Biochemist: A tyrosine sits just beyond two consecutive glycines at the binding site of our target, an HTH tetR-type domain-containing protein. The target reads: MPATPRRTRSDALQNRERLLEVAARVFGEQGLDTAPAAIAKQAGVGVGTLYRHFPTREVLIDAAYRRQLTHVCEKVNDLVTRHPAAEATRRWMAHFIRYATAKSGMSEALNAVIASGIDPYSDSRALLTDAVATLLAAGARDGSLRTDVTPDTVLLLMGGIAYSVQHGSEEQARPLVDLFMDMLTKGPS

The starting minibinder reads: EISEKKRKRADKALELIEELAKKYGYFDIFRDDDDDEDDEEGEKSKIVKKVVAMILQNLLEAAEEEE

Predicted starting complex, target first:
Amino acid sequence: MPATPRRTRSDALQNRERLLEVAARVFGEQGLDTAPAAIAKQAGVGVGTLYRHFPTREVLIDAAYRRQLTHVCEKVNDLVTRHPAAEATRRWMAHFIRYATAKSGMSEALNAVIASGIDPYSDSRALLTDAVATLLAAGARDGSLRTDVTPDTVLLLMGGIAYSVQHGSEEQARPLVDLFMDMLTKGPS
Amino acid sequence: EISEKKRKRADKALELIEELAKKYGYFDIFRDDDDDEDDEEGEKSKIVKKVVAMILQNLLEAAEEEE
Repeated sequence: MPATPRRTRSDALQNRERLLEVAARVFGEQGLDTAPAAIAKQAGVGVGTLYRHFPTREVLIDAAYRRQLTHVCEKVNDLVTRHPAAEATRRWMAHFIRYATAKSGMSEALNAVIASGIDPYSDSRALLTDAVATLLAAGARDGSLRTDVTPDTVLLLMGGIAYSVQHGSEEQARPLVDLFMDMLTKGPS
Repeated sequence: EISEKKRKRADKALELIEELAKKYGYFDIFRDDDDDEDDEEGEKSKIVKKVVAMILQNLLEAAEEEE
């Protein structure tokens, strides 16, 4: 029996996602010098299939980077379901800082992506604003976060934290997250 | 438990950060990891992030001195 075109298209989408999942992990763990062929091997996908999805190294790096940000932002939905909003926010900041630290290690690769004419940050504002708005809305509903700050203010706070972690040491992350949570929660009653 | 001094400093810092957010509007927190000498928008973004980072560091240092 012949396979339907829709099954083949679904298999191609699954292969693309598997390649990106492996690429994001490998780039984060092993660095950006990892050859695309090694990524294909680890994903269980042929090298030809990888290059059909990602014609250049820069396209692969861009797609993997975008997937990582999307993944970090989407974690918010599960976190606010499972935890009070303040706890969800603290847990989400841990994911955000890991992402920001990994991004710092990708500077040369992301510069190469930009030089190739790709803007790897084109969706970043929308994704991050939506994630933060979701956290703030959850905090307003359960009373665990202050209601007099905007997502733009929180994003700027996050930018300062990311800058500090990227130009300092990983040991600064925990005190900065504690401070961030102190600023976003109501004071002791 | 947050001391009254810590709360006051944190609230003041948040007010400054809110003013920065209003003054500069949207701010792409990820765009400026590498400076482009001709990119004025990138330079502003980096400077504002640095200011916020300095505010946060000052708050951390003040808390340590109180302990």

Structural biologist: That is target Y163, near G159 and G160. The binder meets this site with two helices and their connecting loop. Every structure and binding outcome here is computed, not measured.

Biochemist: Take the binder mutations R to L at position 7, V to F at 52 and A to R at 53.

Structural biologist: The predicted effect is strongly negative. Position 7 only grazes the target. In helix 2, F52 trades target L156 for L157, while R53 hydrogen-bonds to Y163 but leaves G160. Larger side chains may crowd this glycine surface.

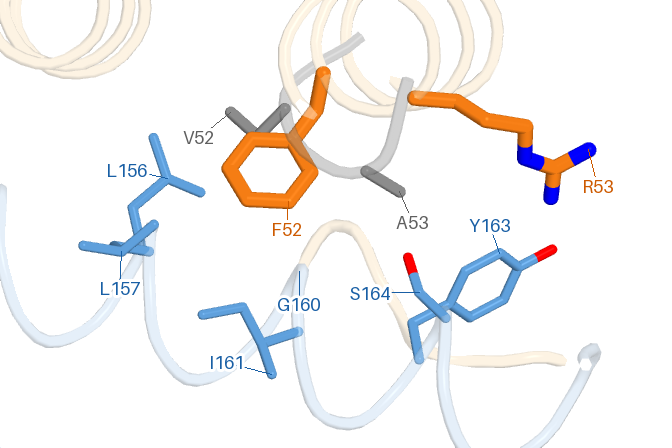
V to F at 52 and A to R at 53 near target G160 and Y163, with old side chains gray, new ones orange and target residues blue. In every panel, a dashed line is a polar contact in that particular model; the text goes by what most predictions agree on, which may be fewer bonds.

Biochemist: What about I to Y at 2, L to I at 20 and Q to E at 57?

Structural biologist: Together they are predicted to be neutral. Position 2 stays free, I20 settles against target L156, and position 57 switches its hydrogen bond from target Q172 to S164, perhaps an even exchange.

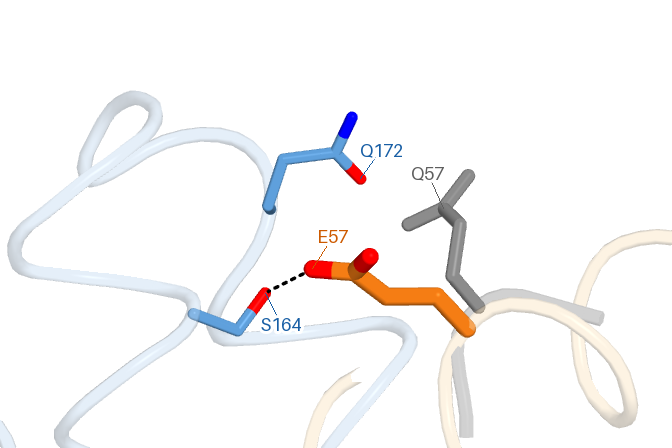
Q to E at 57, with target S164 and Q172.

Biochemist: And A to H at 21, I to L at 29 and L to M at 56?

Structural biologist: That ranks worse. H21 leans on target D152 and L156, and loop residue L29 adds hydrophobic partners. M56 gains target L157 but loses G160 and L176, so it may fit less well than leucine.

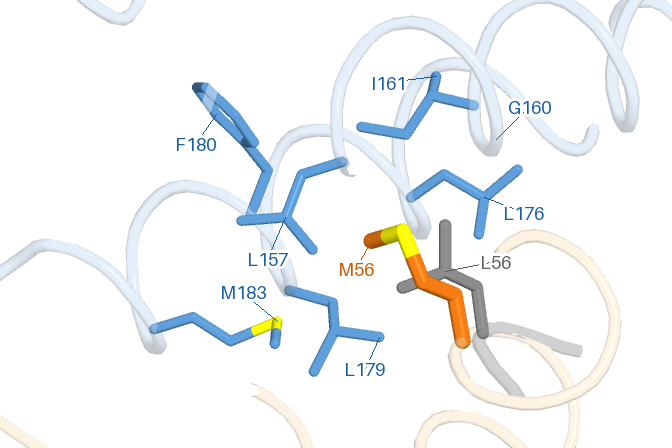
L to M at 56, among target L157, I161 and L179.

Biochemist: How do R to M at 7, D to S at 28 and R to Q at 31 fare?

Structural biologist: Predicted affinity is lower. Positions 7 and 28 have little contact to lose, but loop residue 31 gives up target Y121 and a salt bridge to D119, a possible cost.

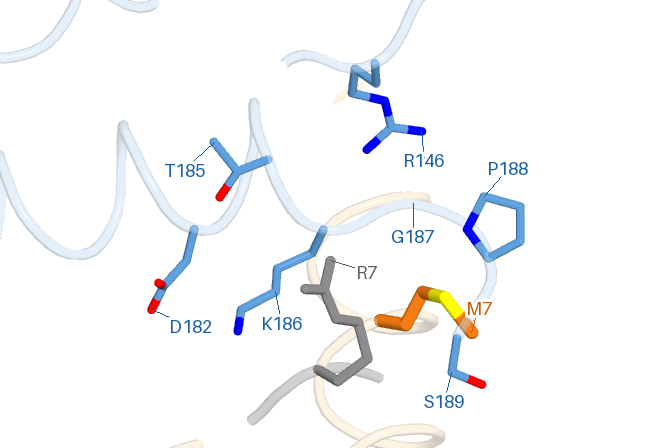
R to M at 7, near target K186 and G187.

Biochemist: Suppose we make R to Q at 7, Y to R at 26 and R to N at 31.

Structural biologist: The ranking hardly moves. Q7 stays peripheral. R26 loosens its contact with target R125, which the neighboring binder backbone now hydrogen-bonds. N31 keeps Y121 without the D119 salt bridge, so that bridge seems dispensable.

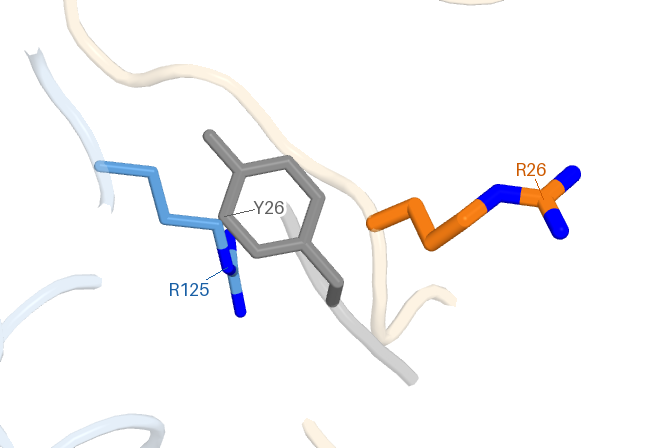
Y to R at 26, beside target R125.

Biochemist: What comes of E to I at 18, I to S at 29 and V to F at 48?

Structural biologist: They are predicted to weaken binding greatly. I18 retains target T153 and F48 retains L156, but small, polar S29 loses G159, and binder V48's new bulk may matter too, as binder I17 slips off L156. Neither explanation is isolated.

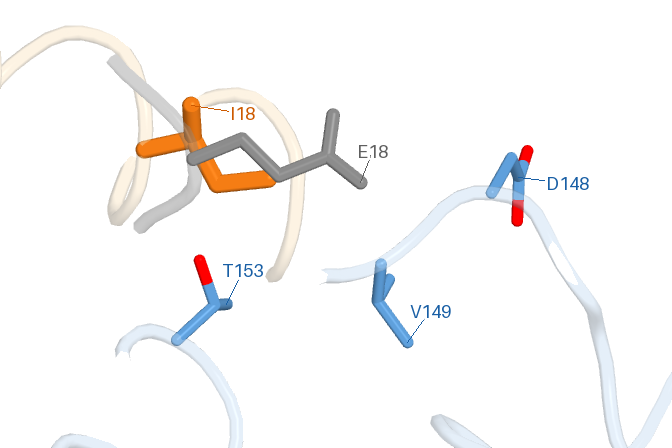
E to I at 18, beside target T153.

Biochemist: And K to R at 49 alone?

Structural biologist: Its predicted effect is neutral. Either long, positive side chain lies against target Y163. In the loop, binder Y26 takes over target F96 from F30, without evident benefit.

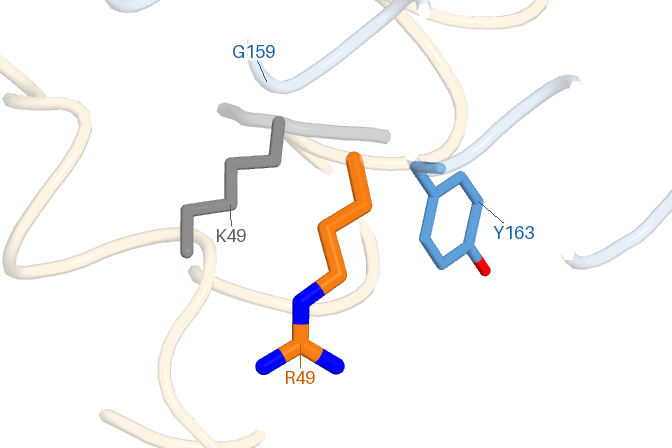
K to R at 49, with target G159 and Y163.

Biochemist: Consider L to M at 14, L to F at 20 and L to R at 56.

Structural biologist: That ranks far worse, and the binder cannot be placed reliably. In the current lead, L20 is marginal, L14 meets target V149 and M183, and L56 nestles among I161, L176 and L179. Burying a charge there is plausibly costly.

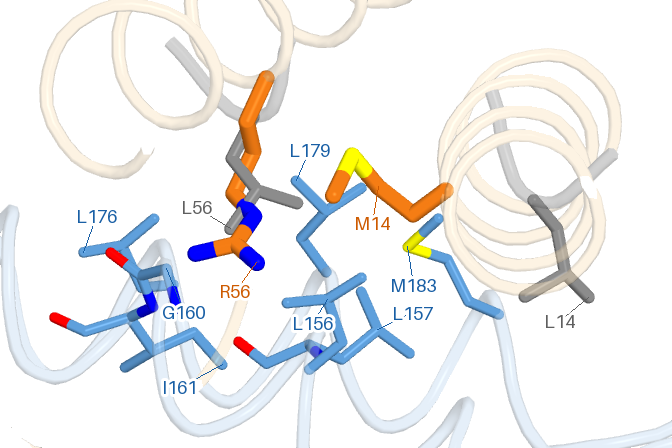
L to R at 56 and L to M at 14, laid onto the earlier pose near target L179 and M183.

Biochemist: What of F to V at 27, K to D at 50 and V to Y at 52?

Structural biologist: These are predicted to be severely deleterious, and the pose is too uncertain to read. In the current lead, F27 has no lasting contact, K50 rests on target Y163, and V52 covers L156 and G160. Both trials with an aromatic at 52 fare badly, suggesting limited room.

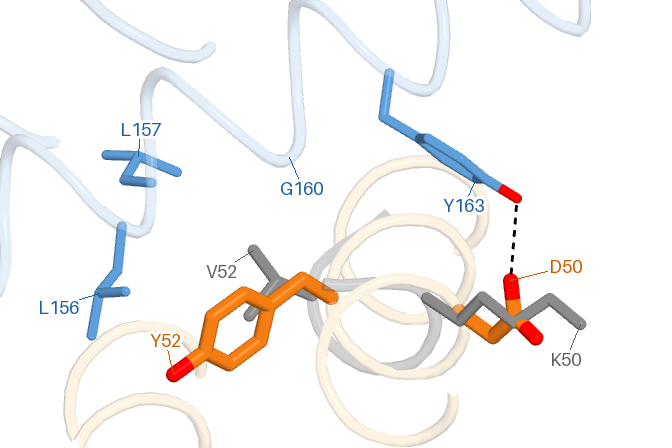
V to Y at 52 and K to D at 50, with target L156, G160 and Y163.

Biochemist: How about I to L at 2, L to K at 14 and R to V at 31?

Structural biologist: Predicted affinity is much lower. L2 stays free and V31 disengages. In helix 1, K14 forms a salt bridge with target D148, but loses M183 and approaches positive R146, which may outweigh the gain.

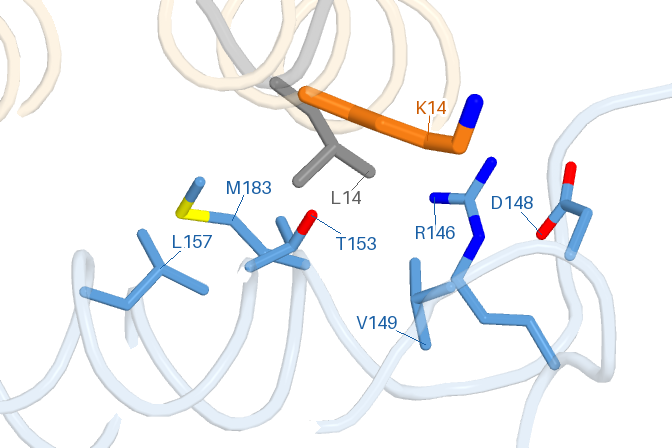
L to K at 14, among target R146, D148 and M183.

Biochemist: And A to S at 53?

Structural biologist: This is predicted to be beneficial, and becomes the current lead. Alanine touches target G160 and Y163, whereas serine hydrogen-bonds to S164, apparently adding a polar partner with little bulk. The pose shifts too, and binder K6 pairs with target D182.

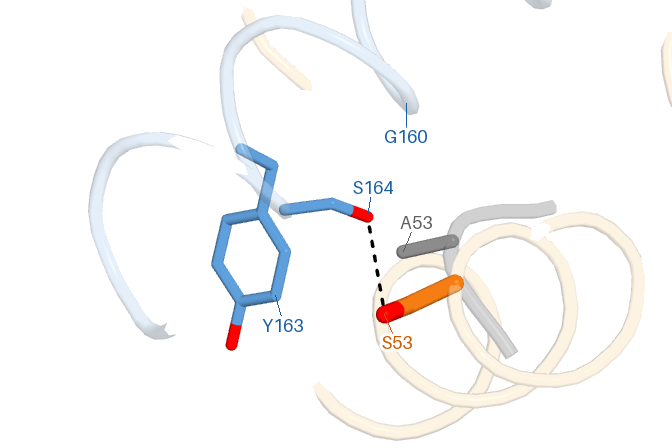
A to S at 53, with target G160, Y163 and S164.

Biochemist: On that design, what does I to V at 29 do?

Structural biologist: It ranks about level, so isoleucine stays. I29 has no persistent contact in this pose, while V29 reaches target L156. The added contact brings no predicted gain.

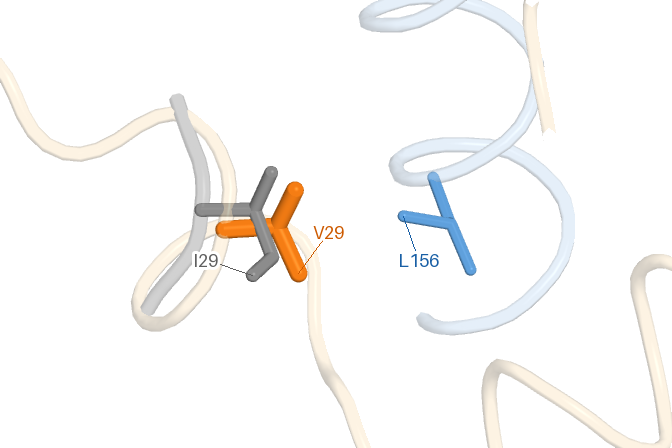
I to V at 29, beside target L156.

Biochemist: Take D to G at 11, D to Q at 33 and L to W at 56.

Structural biologist: The predicted effect is sharply negative. W56 extends to target F180 and M183 and hydrogen-bonds to the L157 backbone, while Q33 stays marginal. But G11 loses the salt bridge to target R146, and glycine can destabilize helices. Either that or tryptophan's bulk could be responsible.

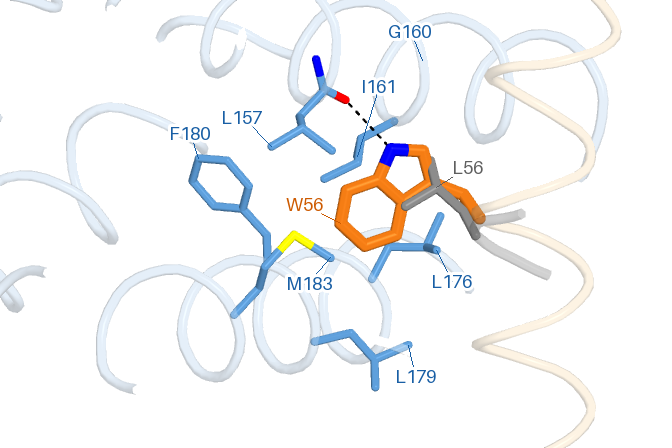
L to W at 56, among target L157, F180 and M183.

Biochemist: What about A to I at 10, I to V at 17 and A to V at 21?

Structural biologist: They are predicted to strengthen binding, and all join S53 in the current lead. Along helix 1, I10 adds target D182 to M183, V17 adds T153 to L156 and L157, and V21 keeps L156 while exchanging T153 for D152. The pose shifts, bringing binder I29 against target F96 and L128. The helix may fit more snugly, but no single mutation can take credit.

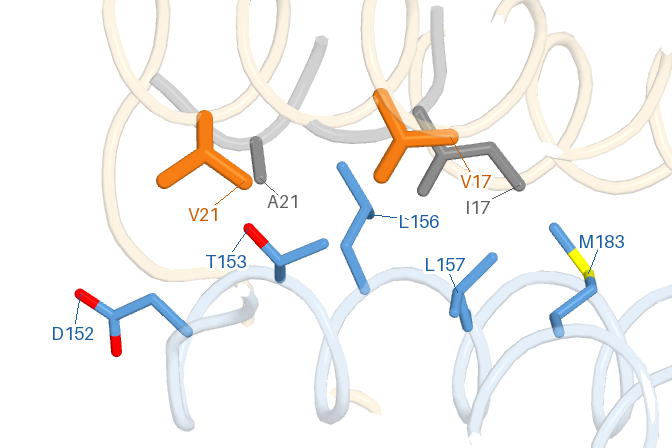
I to V at 17 and A to V at 21, with target D152, T153 and L156.

Biochemist: And L to I at 14, D to K at 35 and K to E at 49?

Structural biologist: That ranks far below the current lead. K35 stays free. I14 keeps target M183 but loses R146 and V149, and E49 keeps Y163 but loses G159. Leucine's shape may matter, though the charge reversals could too.

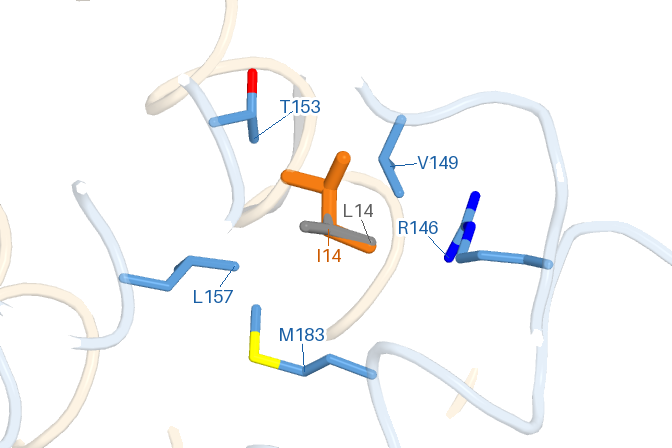
L to I at 14, with target R146, V149 and M183.

Biochemist: Which design is best overall?

Structural biologist: The one carrying I10, V17, V21 and S53, which ranks above the start and has a confidently predicted interface: EISEKKRKRIDKALELVEELVKKYGYFDIFRDDDDDEDDEEGEKSKIVKKVVSMILQNLLEAAEEEE

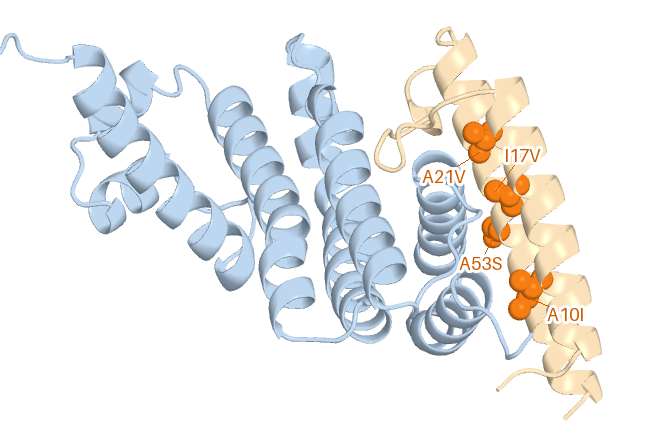
The final complex, target pale blue and binder pale orange, with side chains that differ from the start as orange spheres.

Biochemist: So what does this target want?

Structural biologist: The predictions favor aliphatic binder residues at 10, 14, 17 and 21, along target M183, V149, L157 and L156, with D11 opposite R146. In the loop, I29 and F30 cover target F96 and L128. Helix 2 places compact V52 and S53 over G160, the serine bonding to S164, with lysine or arginine at 49 against Y163, and L56, L59 and L60 around L179.

They disfavor aromatics at 52, arginine at 53, and replacing L14 or L56, although those changes all come with other mutations. Extra contacts alone do not guarantee higher predicted affinity.